Q: What surface of the bacterial flagellar protein FliT does this 87-residue minibinder cover?

The target is: MERERQQQQLYALVKEMNEALDRKRWRRLPGLHQQVMRVFHDYAAWETDATALREVKDTLHAAFEVLIARRTQRAEELKARMDQHQQNQEGMLAYSMVNLISEKA

The starting binder is: MTELERLIIKVNALFAAGKRAFAKILEYKRLGLNAIKEGRPMTESEYYDKNHLAYLQLHDDILAAVDETVRQIAESLRKIAREGLNN

The two are predicted to dock like this:
């Protein structure tokens, strides 16, 4: 009962983290991750069945690998937007800056 | 210093900061995945994941500042172009 309840709580939190990513609400992830670790720490402190503990740990590790990959994709999208801004601005600013500096001198 | 010149300096600083934040995102991604792959304690994986998320947040905030600064630069340039046409 307590083992099943805590395991289900952990997996529900991981599901919630994936749902947050689906809705692009990644700013909620640090709080959810902290809750996962708190529940896992409490579970691991009393779980004496090494096989059960390993299964939970392996499941969480697999879930976090997926979450990391999904979050990194977001970072790559943001980088592409940043790079596009920089390319556009470098060309436009160089032309405009020369004109503005000459006009102000 | 003109307002346009200030905005140009600001956006270039933001571009540099964004590049550094992205490098940190990739660094903590690698460290986190390696910790998981090597079966290290969950507390170590948590530490790397917290930093990964923190730099993701920073990168997102920098991009928002770039978006706004680029908008302000475009507005300043349009005003200057209008004034030049009226001469």
């Amino acid at each position: 009962m307590e083992r099943e309840r805590q395991q289900q709580q952990l997996y529900a939190l991981v599901k919630e983290m994936n749902e947050a990513l689906d809705r692009k609400r990644w700013r909620r992830l640090p709080g959810l991750h902290q809750q996962v670790m708190r529940v896992f720490h409490d579970y691991a402190a009393w779980e004496t069945d090494a096989t059960a503990l390993r299964e939970v740990k392996d499941t969480l590790h697999a879930a976090f690998e997926v979450l990391i990959a999904r979050r990194t994709q977001r970072a790559e999208e943001l980088k592409a937007r940043m790079d596009q801004h920089q390319q556009n601005q470098e060309g436009m600013l160089a032309y405009s800056m020369v004109n503005l500096i000459s006009e102000k001198a | 210093m003109t307002e346009l010149e200030r905005l140009i300096i600001k956006v270039n600083a933001l571009f540099a900061a964004g590049k550094r934040a992205f490098a940190k995102i990739l660094e903590y991604k690698r460290l986190g995945l390696n910790a998981i792959k090597e079966g290290r304690p969950m507390t170590e994986s948590e530490y790397y994941d917290k930093n990964h998320l923190a730099y993701l947040q920073l990168h997102d905030d920098i991009l928002a500042a770039v978006d706004e600064t680029v908008r302000q630069i475009a507005e300043s340039l349009r005003k200057i172009a209008r004034e030049g046409l009226n001469n």

A: Its two helices cover a long helical surface. There the target offers nonpolar side chains such as Met37, Phe64, Leu78 and Met82, along with positively charged Arg71, Arg74 and Arg81. All structures and outcomes here are computed predictions, not measurements.

Q: I only have budget for variants predicted to improve binding. Does L56R qualify?

A: It doesn't; predicted binding goes down. Binder Leu56, in helix 2, rests against target Arg71 and Ala75. The variant has no reliable pose, but repulsion between the arginines is a plausible cause. The start remains the current lead.

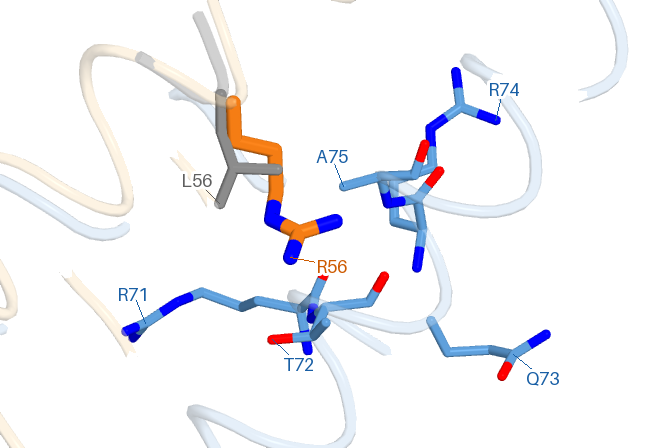
L56R is overlaid on the earlier pose near target Arg71, Arg74 and Ala75, with the old side chain gray, the new one orange and target residues blue. Only one of the repeated predictions is pictured each time, with dashes for its possible hydrogen bonds; the text goes by what most predictions agree on, which may be fewer bonds.

Q: Does I36K with E46V raise, lower or preserve predicted binding?

A: It lowers it, so neither is kept. Binder Ile36 in helix 1 meets target His61 and Glu65, while binder Glu46 in helix 2 meets target Met37. The variant cannot be placed confidently, and either substitution could be responsible.

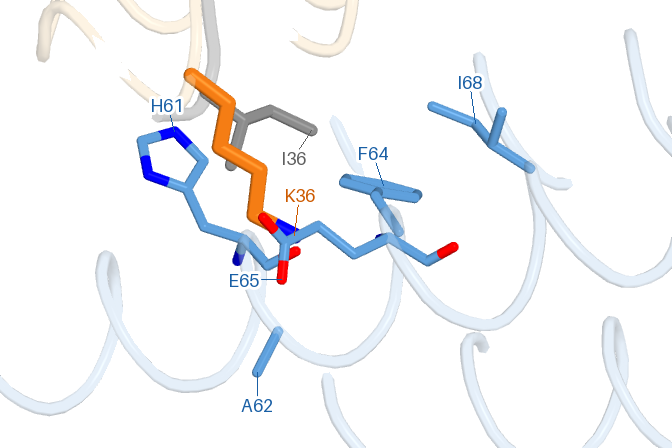
I36K is overlaid on the earlier pose near target His61, Phe64 and Glu65.

Q: Estimate whether combining D49Y, D60F, I62W and I80V improves, impairs or maintains binding.

A: It likely impairs it, and the set is dropped. Binder Asp49 and Asp60 form salt bridges with target Arg71 and Arg74, while binder Ile62 and Ile80 touch target Met82 and Leu100. No dependable pose emerges; lost charge pairing or added aromatic bulk may be the cost.

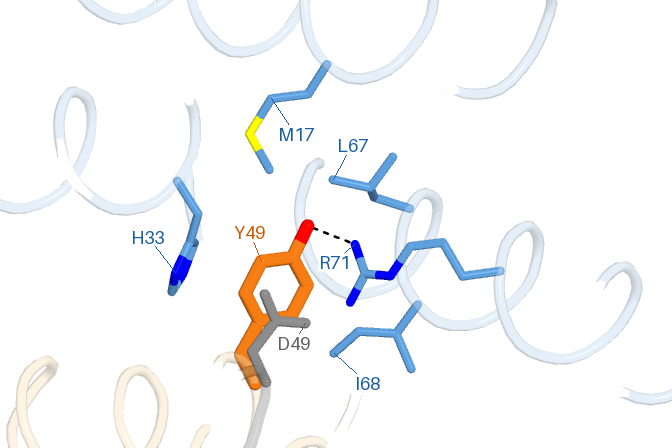
D49Y is shown with target His33, Ile68 and Arg71.

Q: Does K50D with L53F qualify for my budget?

A: It qualifies; predicted binding goes up, making this the current lead. Binder Phe53 keeps the leucine's contacts with target Leu29, Pro30 and Arg71, and its larger ring may fill that site better. Binder Asp50 grazes target Pro30 and Gln34, whereas lysine had no steady partner. This variant doesn't separate their contributions.

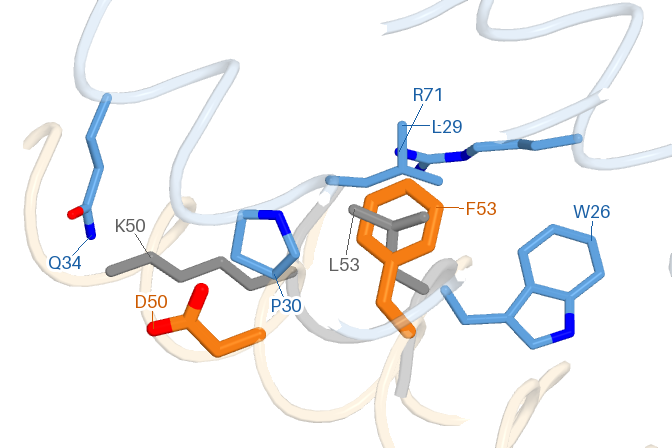
L53F and K50D are shown with target Leu29, Pro30, Gln34 and Arg71.

Q: Indicate whether K19T raises, lowers or preserves binding.

A: It lowers predicted binding sharply, so the lysine stays. Binder Lys19, in helix 1, only brushes target Gln86, and the variant lacks a trustworthy pose. So light a contact doesn't explain so large a loss.

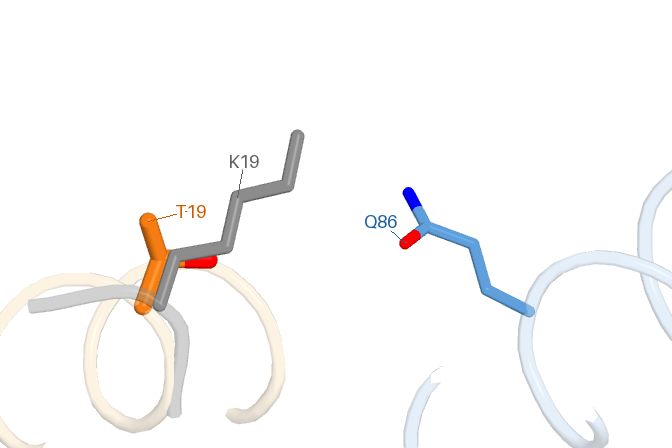
K19T is overlaid on the earlier pose beside target Gln86.

Q: What is your estimate for S45I?

A: It likely improves binding, and it joins the current lead. Binder Ser45, in helix 2, has no steady partner, but isoleucine reaches target His61, plausibly burying more nonpolar surface. The pose also shifts, bringing binder Ile25 against target Ala75.

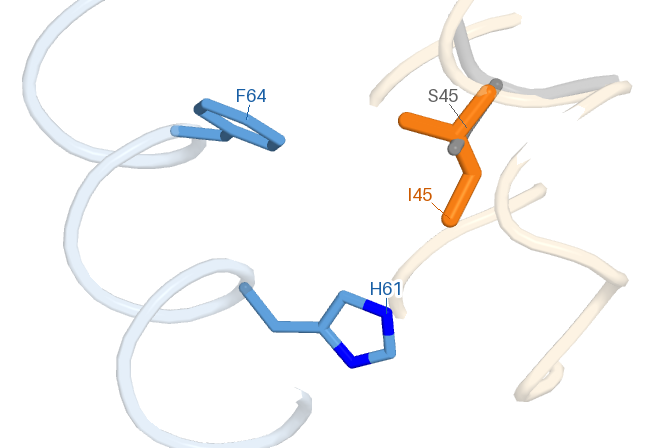
S45I is shown near target His61 and Phe64, with the old binder overlaid on the new pose.

Q: Is L33V with I36M worth my budget?

A: It isn't; predicted binding goes down. Binder Leu33 and Ile36 together cover target His61, Phe64, Glu65 and Ile68. Of these, the valine keeps only Ile68, which the methionine scarcely reaches. The pose shifts and binder Ile45 loses target His61, suggesting that the original pair helps seat this end.

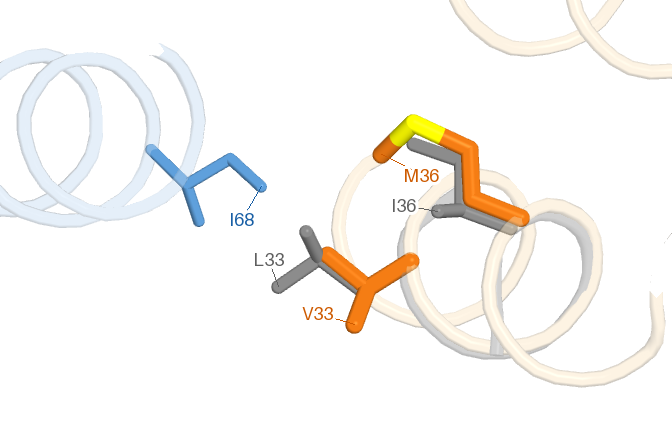
I36M and L33V are shown near target Ile68, with the old binder overlaid on the new pose.

Q: Do I36T, D50N, F53W and L63N together raise, lower or preserve binding?

A: They lower it greatly in the prediction, and none is kept. Binder Asp50 only skims target His33, but binder Ile36, Phe53 and Leu63 sit against patches around target Phe64, Leu29 and Leu78, respectively. Disturbing these together may be too much, though there is no credible pose to confirm that.

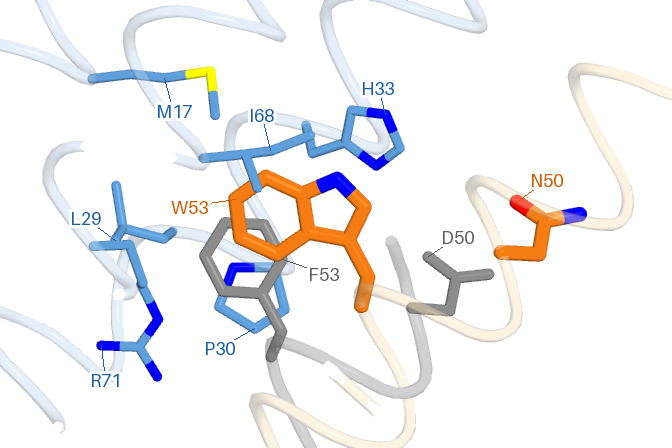
F53W and D50N are shown with target Leu29, Pro30, His33 and Arg71.

Q: What do you expect from F15Q, F22Q, D49T and I62Q together?

A: They likely impair binding, so the current lead stands. In helix 1, binder Phe15 lies on target Met82, His85 and Gln86, and binder Phe22 on target Ala75, Glu76 and Lys79. Their replacements retain only target Lys79 and a faint touch on Gln86. Binder Thr49 keeps the hydrogen bond to target His33 but loses the Arg71 salt bridge, and binder position 62 loses its slight contact with target Met82. Reduced aromatic packing may contribute.

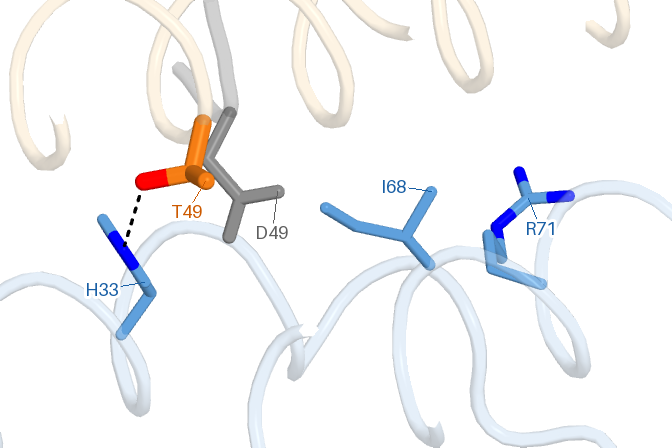
D49T is shown with target His33, Ile68 and Arg71.

Q: Does the set D49V, L56S, D60E and L77R qualify?

A: It qualifies; predicted binding rises greatly, and all four enter the current lead. Binder Val49 gives up aspartate's polar bonds and sits against target His33 and Phe64. Binder Glu60, longer than aspartate, pairs with target Arg71 as well as Arg74. Binder Ser56 adds a backbone hydrogen bond with target Arg71, and binder position 77 goes from grazing target Ser96 to lying on Met92. The smaller serine may leave room for glutamate to take over the Arg71 salt bridge, but no substitution is isolated.

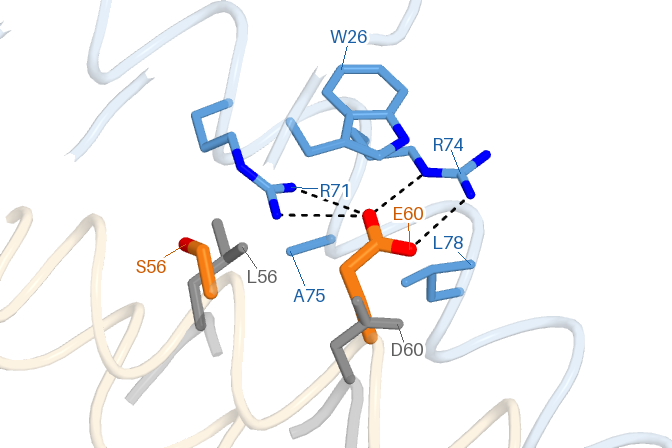
D60E and L56S are shown with target Trp26, Arg71, Arg74 and Leu78.

Q: Does Q57M raise, lower or preserve binding?

A: It preserves predicted binding. Binder Gln57 touches target Arg27, and methionine adds target Trp26 without evident benefit. Glutamine stays.

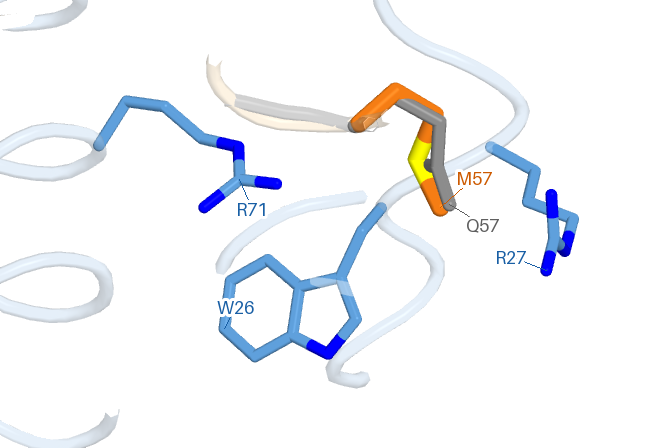
Q57M is shown with target Trp26, Arg27 and Arg71.

Q: Estimate the effect of D50K.

A: It likely maintains binding, and aspartate stays. Binder Asp50 now hydrogen-bonds to target His33, which lysine hardly reaches. That bond seems dispensable, hinting that L53F drove the earlier paired gain, although the surrounding sequence has since changed.

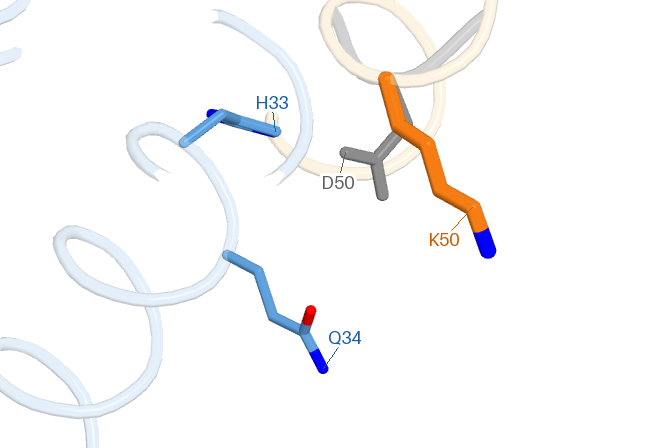
D50K is shown with target His33 and Gln34.

Q: Does L63Q earn a place in the budget?

A: It doesn't; predicted binding is flat. Like binder Leu63, glutamine lies against target Leu78, Arg81 and Met82, so its methylene groups may supply enough of the same packing.

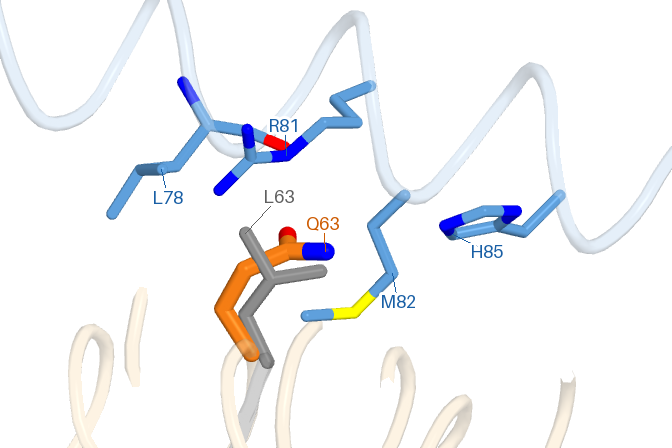
L63Q is shown with target Leu78, Arg81 and Met82.

Q: Indicate what T43W with L63M does to binding.

A: The pair is predicted to preserve it, and neither is adopted. Binder Met63 keeps the leucine's partners. Binder Thr43 lightly touches target His41, and tryptophan finds no steady contact, so its bulk apparently goes unused.

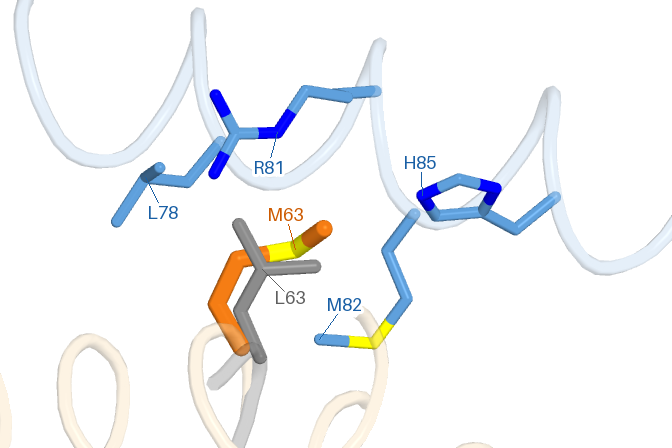
L63M is shown with target Leu78, Arg81 and Met82.

Q: Would H52F improve, impair or maintain binding?

A: It likely maintains it, so histidine stays. Either ring at binder position 52 rests on target Ile68 and Arg71. Phenylalanine loses the hydrogen bond to target Thr72, suggesting that packing suffices here.

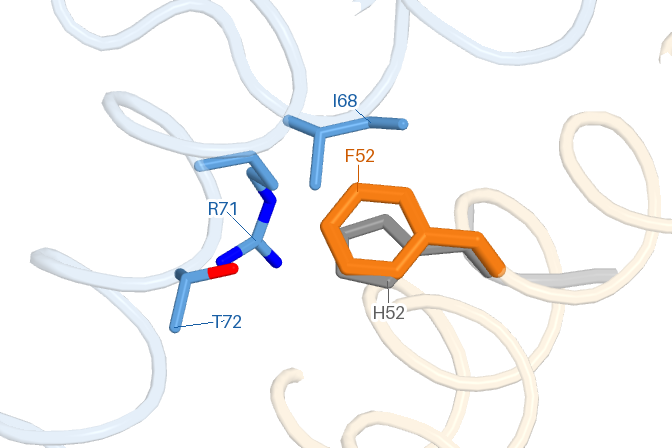
H52F is shown with target Ile68, Arg71 and Thr72.

Q: Does V70S qualify?

A: It doesn't; predicted binding is about level. Binder Val70 leans on target His85, and serine hydrogen-bonds to it instead, apparently an even trade.

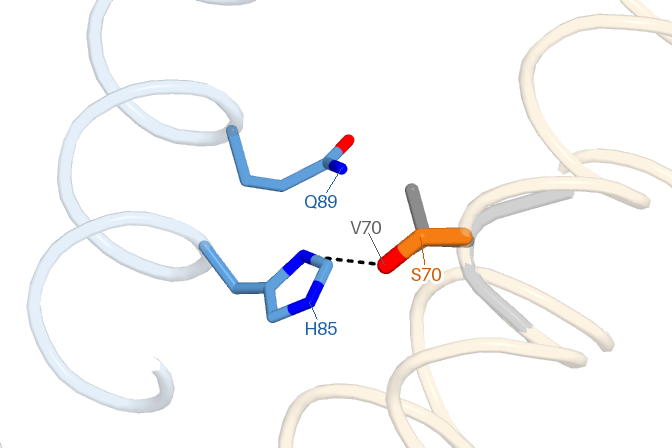
V70S is shown with target His85 and Gln89.

Q: Which design ranks best overall?

A: The one carrying S45I, D49V, K50D, L53F, L56S, D60E and L77R. Its modelled interface is confident, and it is predicted to bind far better than the start.

Its sequence is: MTELERLIIKVNALFAAGKRAFAKILEYKRLGLNAIKEGRPMTEIEYYVDNHFAYSQLHEDILAAVDETVRQIAESRRKIAREGLNN

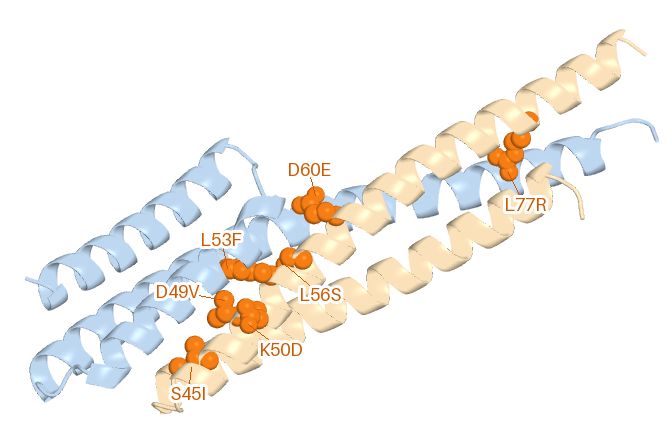
The final complex is shown with the target pale blue, the binder pale orange and side chains that differ from the start as orange spheres.

Q: What does this target want from a binder?

A: The predictions favor nonpolar packing along both binder helices. In helix 1, that means aromatic Phe15 and Phe22 near target Met82 and Ala75, and aliphatic Leu33 and Ile36 near target Glu65. In helix 2, it means branched Ile45 and Val49 against target Phe64, and Phe53 against target Leu29. Around target Arg71 and Arg74, they favor a small binder residue at 56 with a long acidic one at 60. Binder Lys19, which ends up hydrogen-bonded to target Gln86, is also worth keeping. Among the gains, only S45I is isolated; the rest are supported as combinations.

Binder positions 50, 52, 57, 63 and 70 tolerate the single substitutions tried, without predicted gain. The predictions disfavor arginine at binder position 56, threonine at 19, and combinations that replace Ile36, trade the helix 1 phenylalanines for glutamines, or put bulky aromatics at 49, 60 and 62.